# Shaping a minibinder against a DUF2624 protein

A phenylalanine projects from a helix near the start of the target, a DUF2624 domain-containing protein from a Bacillota bacterium. Side chains from the second and third helices of a 79-residue minibinder gather around its ring.

Target sequence: MMNDMYALFISTLTPETAIKLAKKYGVNFTMEEAKIIVPFIKAHKNELKKENKAKLMAEGKKVVAPETYRKIEQLINRVM

Starting binder sequence: DPISKSYTEEELIAEMKSDIKELKEAIKRDNVDEEEIEKGLEKLVKVFEEYVKNYGVDSEDFKEVSEEILEVLIEILAR

Folding the sequences together gives this model.
């Protein structure tokens, strides 16, 4: 139930929106970074839970540059 | 009123913004009621689906509302 509702709304996520949302928490992603991050989030839309955080961070580390990964960590710490 | 009418684009946008505000208030309470959160999300889903069905996804107002929805989802998940 809740995952289905979250997945529906994640389907609306775009690189432009991701940049705007991250800025609200003091994190600036480039369009190039957002174009990598957004498809990653969409590919994992049914497992966006706190219990999967470590798994998702490890997988994300494999697909983004080290600087991008540090920004993601910063964002996660400010949201949570 | 006696005449059946479909909801306008503006009415659906306003309803989604109201549903988002209610969700934000619910998650900030000292005793968060998880059933209230779930019902609020279900209400929001219904309006969202009706909007997309009738008006598509290209409106700037809808894009703004979609950003607000994603923000409240982040706040719910961060709890």
């Amino acid at each position: 139930m809740m995952n289905d509702m979250y997945a529906l709304f994640i389907s609306t996520l775009t690189p432009e929106t991701a940049i705007k949302l991250a800025k609200k928490y003091g994190v600036n992603f480039t369009m190039e970074e957002a174009k990598i991050i957004v498809p990653f989030i969409k590919a994992h839309k049914n497992e966006l839970k706190k219990e999967n955080k470590a798994k998702l961070m490890a997988e994300g580390k494999k697909v983004v540059a080290p600087e991008t990964y540090r920004k993601i960590e910063q964002l996660i710490n400010r949201v949570m | 009123d006696p005449i059946s009418k479909s909801y306008t684009e503006e009415e659906l946008i306003a309803e989604m913004k109201s549903d988002i505000k209610e969700l934000k208030e619910a998650i900030k309470r000292d005793n968060v009621d998880e059933e209230e959160i779930e019902k609020g999300l279900e209400k929001l889903v219904k309006v969202f689906e009706e909007y997309v069905k009738n008006y598509g996804v290209d409106s700037e107002d809808f894009k703004e509302v979609s950003e607000e929805i994603l923000e409240v989802l982040i706040e719910i998940l961060a709890r």

All structures and binding effects here come from computed models of the complex, not from measurements. Each trial makes one or two replacements in the running best, which is initially the starting binder.

## 1. L44Y

Binder Leu44, in helix 2, touches that phenylalanine, target Phe9. What does L44Y do to the binder's predicted affinity?

Nothing meaningful, so the running best stays. Tyr44 also meets Phe9, and binder Phe62 gains contact with target Thr12. The larger ring appears to do the job leucine already does.

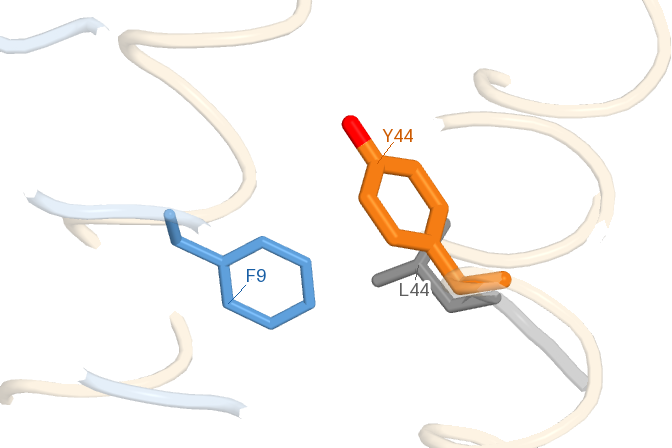
L44Y beside target Phe9, with the old side chain gray, the new one orange and the target residue blue. In every panel, a dashed line is a polar contact in that particular model; some don't hold up in repeat predictions, and the text doesn't count them.

## 2. I69S/L77I

In binder helix 3, Ile69 touches target Phe9 and Leu77 touches target Tyr6. Does I69S/L77I compromise binding?

No, predicted binding is intact, though the pair is not kept. Both positions retain their partners. Binder Ser66 gains a hydrogen bond to target Thr12 while binder Glu42 leaves target Met5, so small gains and losses may cancel.

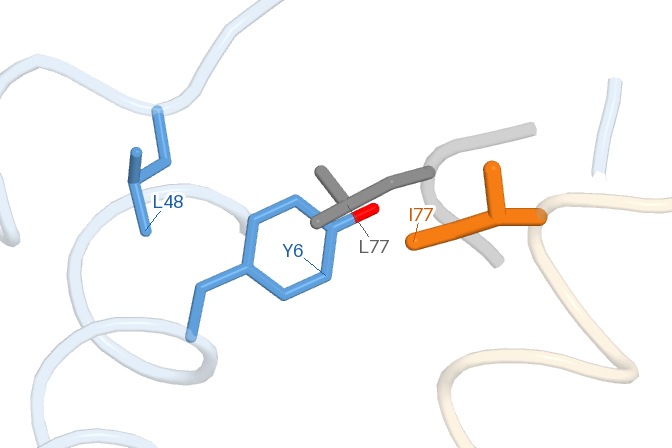
L77I with target Tyr6 and Leu48.

## 3. F48Y/L73V

Binder Phe48, in helix 2, lies against target Leu8, Phe9 and Thr12; binder Leu73, in helix 3, meets target Tyr6 and Phe9. Is binding preserved in the F48Y/L73V variant?

Preserved and greatly improved in the prediction, making this the running best. Tyr48 keeps Leu8 and Phe9, Val73 keeps Phe9, and binder Ile76 reaches Tyr6. A smaller residue at 73 may let the helices settle better, but the contacts do not explain so large a gain, and neither replacement is isolated.

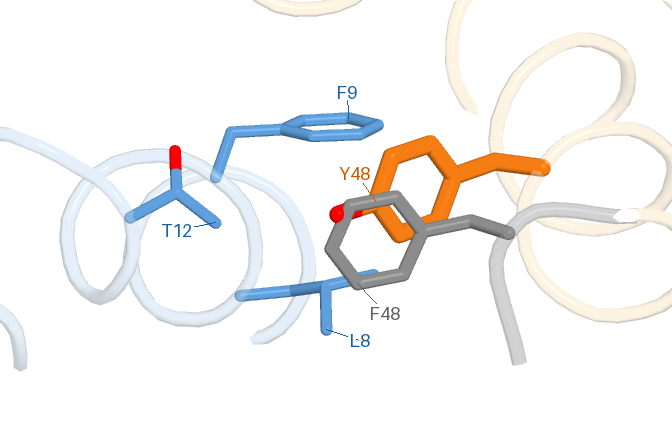
F48Y with target Leu8, Phe9 and Thr12.

## 4. I69W/L70H

Binder Ile69 touches target Phe9, and its helix 3 neighbor Leu70 touches target Phe9, Ile10 and Leu13. What does I69W/L70H do to affinity?

It lowers predicted affinity sharply and is discarded. The complex cannot be modelled reliably, so the new contacts are unknown. A bulky tryptophan and a polar histidine could each disturb this hydrophobic patch.

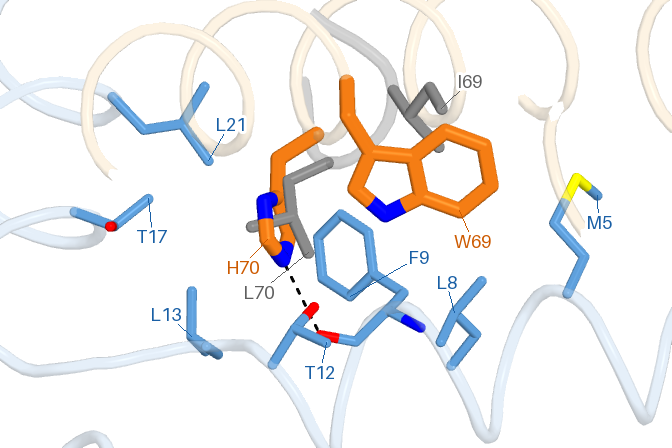
I69W/L70H with target Met5, Leu8, Phe9, Thr12, Leu13, Thr17 and Leu21.

## 5. E42Q

Binder Glu42, in helix 2, rests against target Met5. Does E42Q compromise binding?

No, modelled binding holds steady, and the running best is unchanged. Gln42 keeps the Met5 contact. Glutamine is shaped like glutamate but neutral, which suggests the charge itself matters little here.

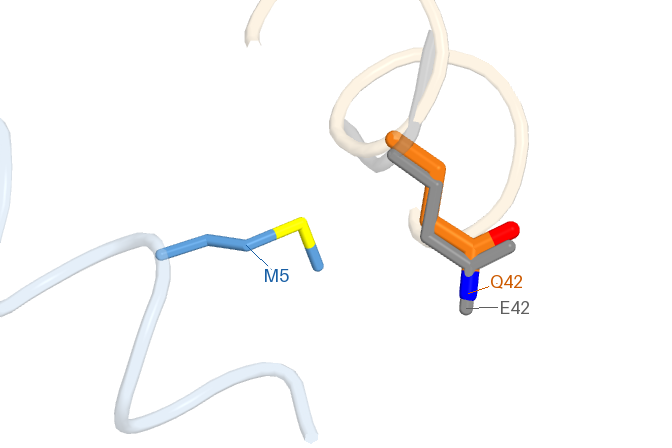
E42Q beside target Met5.

## 6. E67V

Binder Glu67, in helix 3, forms a salt bridge with target Lys20. Is binding preserved in the E67V variant?

Yes, and it is predicted to improve, so E67V joins the running best. Val67 contacts target Thr17, Lys20, Leu21 and Lys24. Elsewhere, binder Tyr48 gains a hydrogen bond to target Thr12, and binder Leu70 leaves target Ile10 and Leu13. Covering Leu21 and the lysines' hydrocarbon stems is probably worth more than the lost salt bridge.

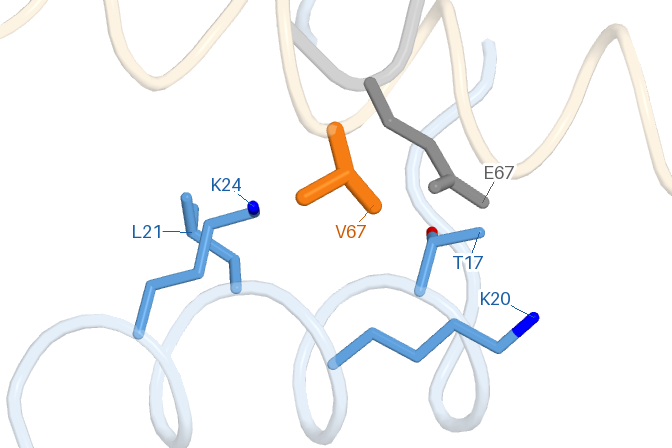
E67V with target Thr17, Lys20, Leu21 and Lys24.

## 7. L77V

Binder Leu77 meets target Tyr6 near the end of helix 3. What does L77V do to affinity?

Predicted affinity holds steady, and Leu77 stays. Val77 touches target Met2 as well as Tyr6, while binder helix 2 loses some contacts with the same region. This position seems tolerant of a shorter side chain.

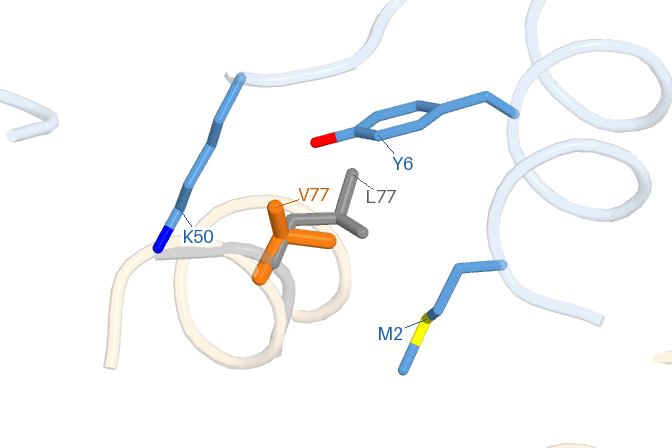
L77V with target Met2, Tyr6 and Lys50.

## 8. L70R

Binder Leu70 now sits against target Phe9 and Leu21. Does L70R compromise binding?

Yes, predicted binding is severely compromised, and the replacement is dropped. Arg70 hydrogen-bonds to the backbone of target Phe9 and Thr12 and to the Thr12 side chain, but loses Leu21. Binder Leu44 also leaves Phe9. The new bonds probably cannot repay the cost of placing a charge among hydrophobic residues.

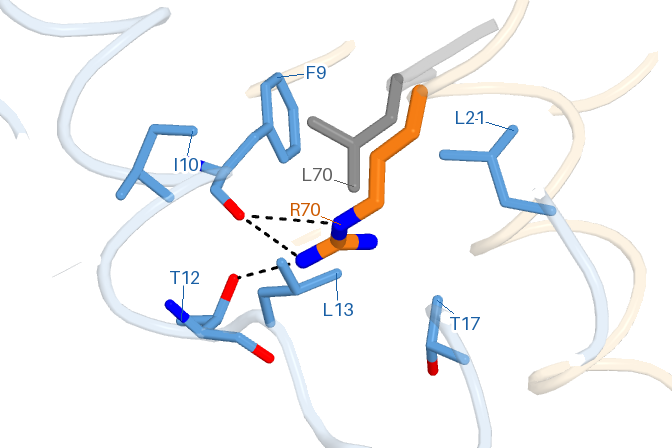
L70R with target Phe9, Ile10, Thr12, Leu13, Thr17 and Leu21.

## 9. E38P/L70I

Binder Glu38, in helix 2, touches target Met2, while binder Leu70 spans target Phe9 and Leu21. Is binding preserved in the E38P/L70I variant?

No, it is greatly reduced in the model, so the running best stands. Pro38 keeps Met2 and Ile70 keeps Phe9, but both Ile70 and binder Ile74 lose Leu21. Proline may strain the helix, or isoleucine's different branching may fit poorly; the pair cannot separate these causes.

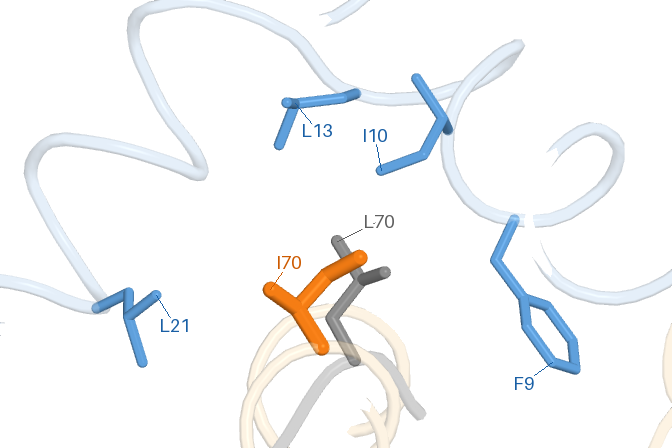
L70I with target Phe9, Ile10, Leu13 and Leu21.

## 10. E42I/V45A

In binder helix 2, Glu42 touches target Met5, and Val45 touches target Met5 and Phe9. What does E42I/V45A do to affinity?

It raises predicted affinity, and both replacements are carried forward. Ile42 and Ala45 keep the same partners, binder Tyr48 gains a hydrogen bond to the Phe9 backbone, and binder Phe62 reaches target Thr12. Isoleucine may suit the nonpolar methionine, and alanine may allow a closer approach, but their shares are unknown.

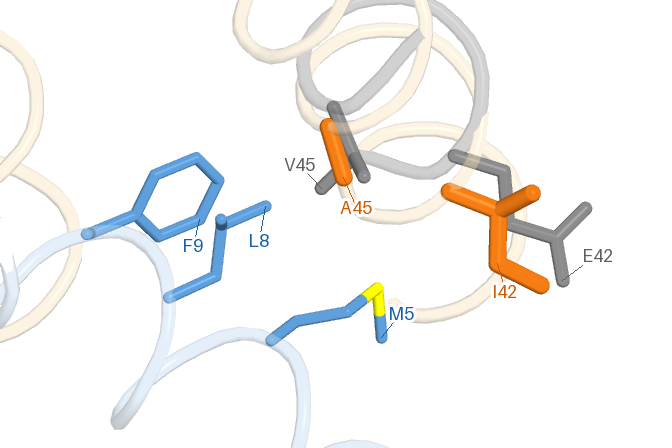
E42I/V45A with target Met5, Leu8 and Phe9.

## 11. A45V/L77R

Binder Ala45 contacts target Met5 and Phe9, and binder Leu77 contacts target Tyr6. Does A45V/L77R compromise binding?

No, computed binding is about the same, and the running best remains. Val45 adds target Leu8, while Arg77 keeps Tyr6 and hydrogen-bonds to target Asn3 and the backbone of target Leu48. Losses elsewhere, including binder Ile42's contact with Met5, may offset these gains.

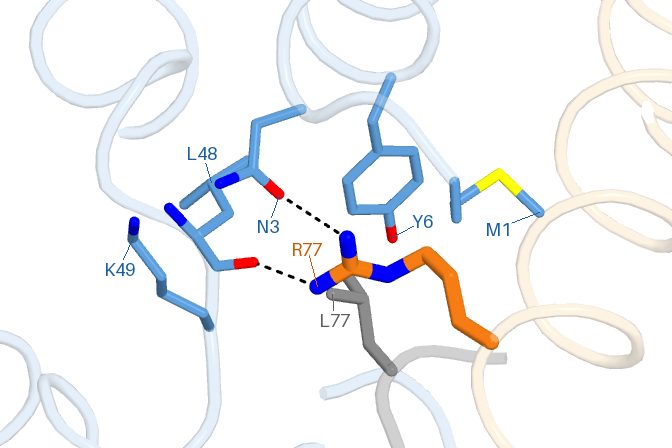
L77R with target Met1, Asn3, Tyr6, Leu48 and Lys49.

## 12. L70W/I74Y

Binder Leu70 touches target Phe9 and Leu21; one turn along, Ile74 touches target Leu21, Tyr25 and Val79. Is binding preserved in the L70W/I74Y variant?

No, predicted binding falls steeply, and neither replacement is kept. Trp70 adds target Ile10 and Leu13, and Tyr74 trades Leu21 for target Leu75, hydrogen-bonding to its backbone. However, binder Ala45 loses Phe9, and binder Tyr48 loses its bond to that residue's backbone. The larger rings may wedge helix 2 away.

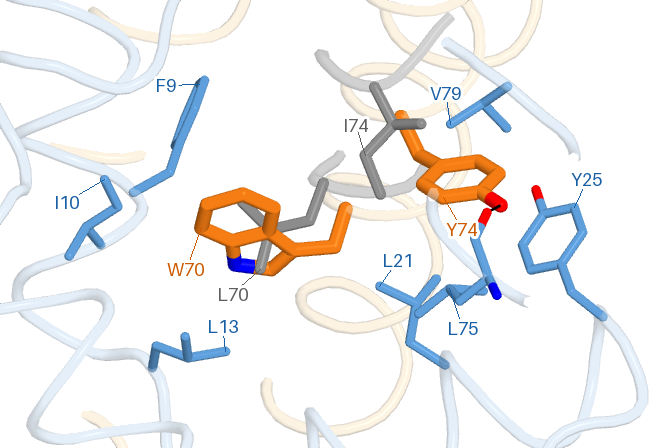
L70W/I74Y with target Phe9, Ile10, Leu13, Leu21, Tyr25, Leu75 and Val79.

## 13. E60I/V73S

Binder Glu60, in helix 3, forms a salt bridge with target Lys20 but lies near the like-charged target Glu16. Binder Val73 touches target Tyr6 and Phe9. What does E60I/V73S do to affinity?

Nothing meaningful in the prediction, so the pair is set aside. Ile60 has no stable partner, and Ser73 keeps only Tyr6. Losing an attraction and a repulsion together may be nearly neutral, and position 73 appears to accept a small polar residue.

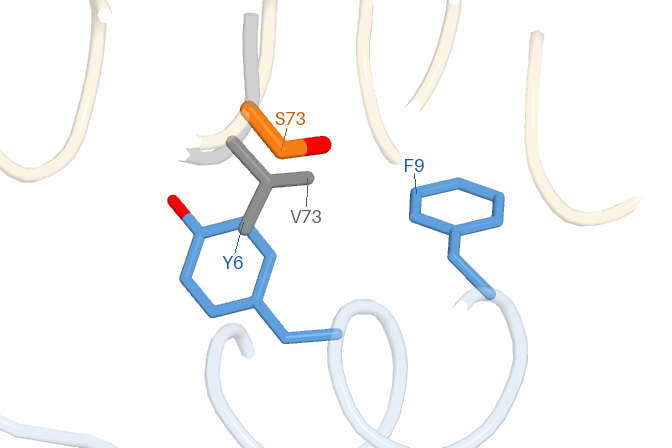
V73S with target Tyr6 and Phe9.

## 14. L41W/Y48M

Binder Leu41, in helix 2, touches target Met2 and Met5. Binder Tyr48 covers target Leu8, Phe9 and Thr12, hydrogen-bonding to Thr12 and the Phe9 backbone. Does L41W/Y48M compromise binding?

Yes, modelled binding is far weaker, and the running best stays. Trp41 shifts to Met5 and Leu8, Met48 lacks the hydrogen bonds, and both Met48 and binder Leu44 lose Phe9. The missing ring, the added bulk at 41, or both may loosen the fit around Phe9.

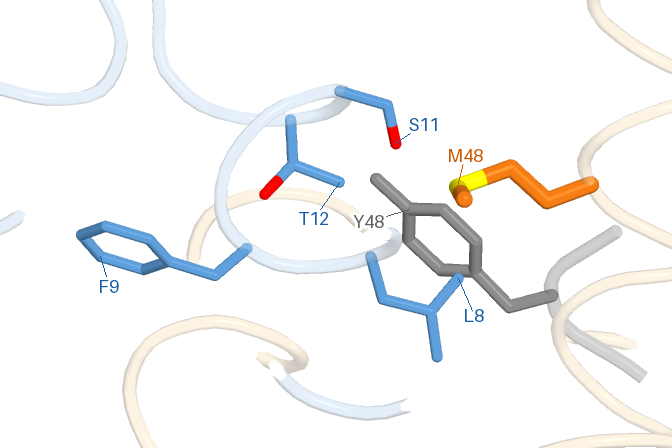
Y48M with target Leu8, Phe9, Ser11 and Thr12.

## 15. V67T

Binder Val67 nestles among target Thr17, Lys20, Leu21 and Lys24. Is binding preserved in the V67T variant?

No, predicted binding is reduced, so valine stays. Thr67 loses Thr17 but keeps the other partners. Threonine is about valine's size, with a hydroxyl in place of a methyl, so the result suggests a preference for nonpolar surface here.

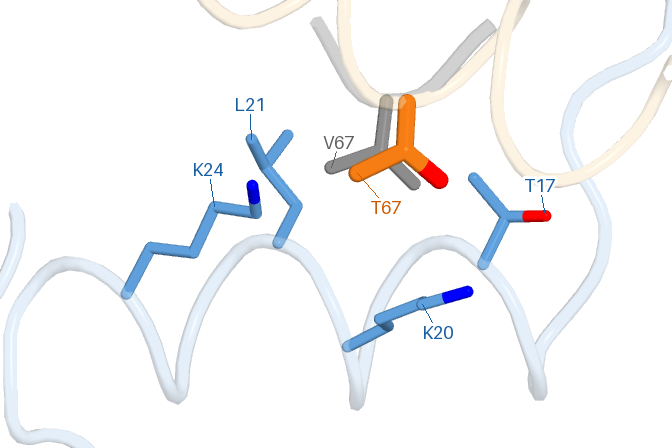
V67T with target Thr17, Lys20, Leu21 and Lys24.

## 16. V67Y

Binder Val67 again starts against target Thr17, Lys20, Leu21 and Lys24. What does V67Y do to affinity?

It lowers computed affinity and is not kept. Tyr67 loses Lys24, and binder Glu49 leaves target Leu8. The long ring probably fits this spot less well than valine, the only residue tried here that is both compact and nonpolar.

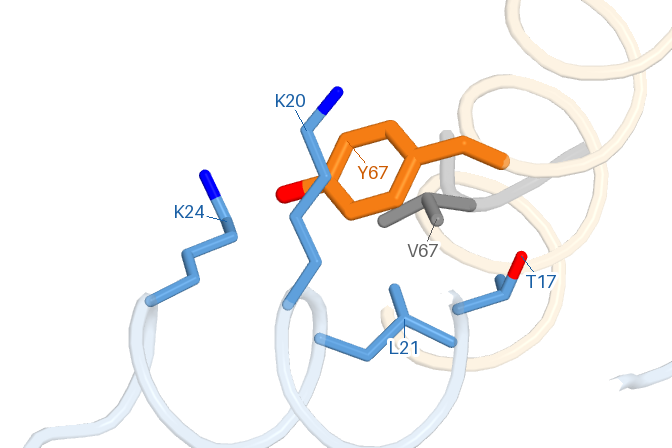
V67Y with target Thr17, Lys20, Leu21 and Lys24.

## 17. Y48F/E60S

Binder Tyr48 touches target Leu8, Phe9 and Thr12, with hydrogen bonds to Thr12 and the Phe9 backbone. Binder Glu60 lies near target Glu16 and pairs with target Lys20. Does Y48F/E60S compromise binding?

It doesn't; it strengthens predicted binding and becomes the running best. Phe48 keeps the same partners without the hydrogen bonds, so these appear dispensable. Ser60 makes no lasting contact. Relief of repulsion from Glu16 might help, but trial 13 removes the same charge without a gain, so the cause remains uncertain.

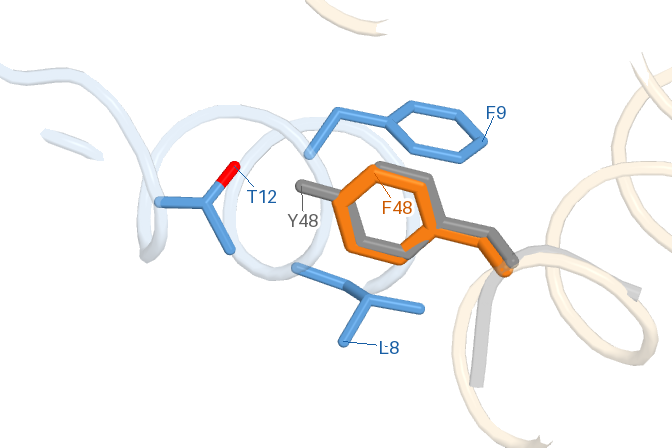
Y48F with target Leu8, Phe9 and Thr12.

## 18. F48W/R79K

Binder Phe48 lies against target Leu8, Phe9 and Thr12, and the binder's terminal Arg79 hydrogen-bonds through its backbone to target Lys50. Is binding preserved in the F48W/R79K variant?

No, it is predicted to drop greatly, and the pair is discarded. Both positions keep their contacts, but binder Val57 and Phe62 leave Thr12, and binder Lys63 loses its salt bridge with target Glu16. Tryptophan's bulk may displace these neighbors, although a contribution from R79K cannot be excluded.

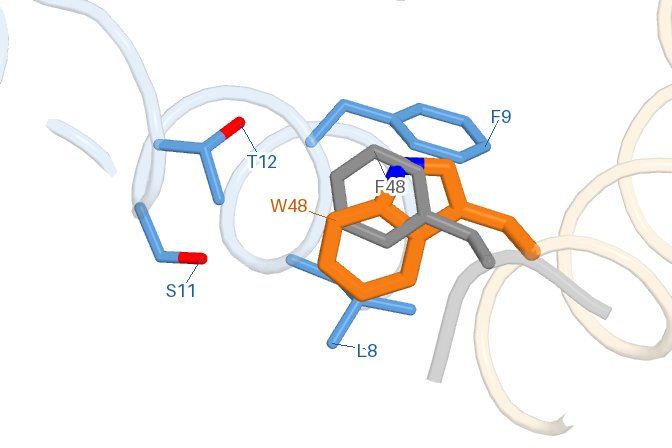
F48W with target Leu8, Phe9, Ser11 and Thr12.

## What this target wants from a binder

The best design comes from trial 17. It differs from the start by E42I/V45A/E60S/E67V/L73V and is predicted to bind far better, with a confidently modelled interface.

Final binder sequence: DPISKSYTEEELIAEMKSDIKELKEAIKRDNVDEEEIEKGLIKLAKVFEEYVKNYGVDSSDFKEVSVEILEVVIEILAR

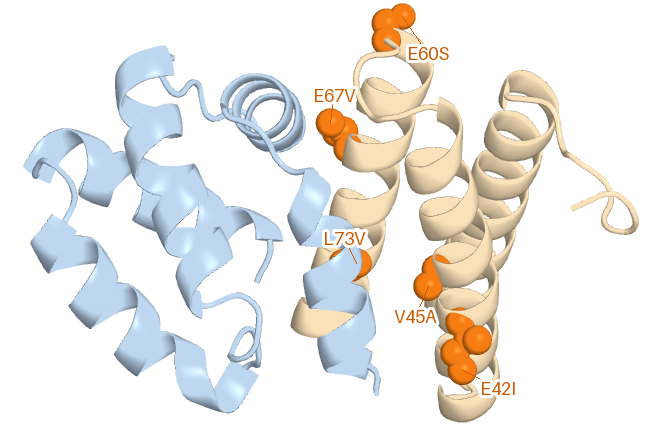
The final complex, with the target pale blue, the binder pale orange and side chains that differ from the start as orange spheres.

The predictions favor a hydrophobic enclosure around target Phe9, built from binder Leu44, Ala45, Phe48, Ile69, Leu70 and Val73. They favor leucine at 70 and phenylalanine or tyrosine at 48. Alongside, a compact nonpolar valine at 67 suits target Leu21 and the nearby lysine stems, the only gain traced to a single replacement. Binder Ile74 extends this surface to target Tyr25 and Val79, while binder Leu41 and Ile42 cover target Met5. Binder Lys63 and Glu71 add salt bridges to target Glu16 and Lys24. Binder positions 45 and 73 do well with small side chains, and 77 accepts several kinds.

The predictions disfavor arginine at binder position 70 and polar or bulky residues at 67. Every other change at 70 also fares poorly, as do variants with proline at 38, methionine at 48, tyrosine at 74 or tryptophan at 41, 48 or 69, though all of these come from paired replacements. Overall, the models favor well-fitted nonpolar side chains over added bulk or extra hydrogen bonds.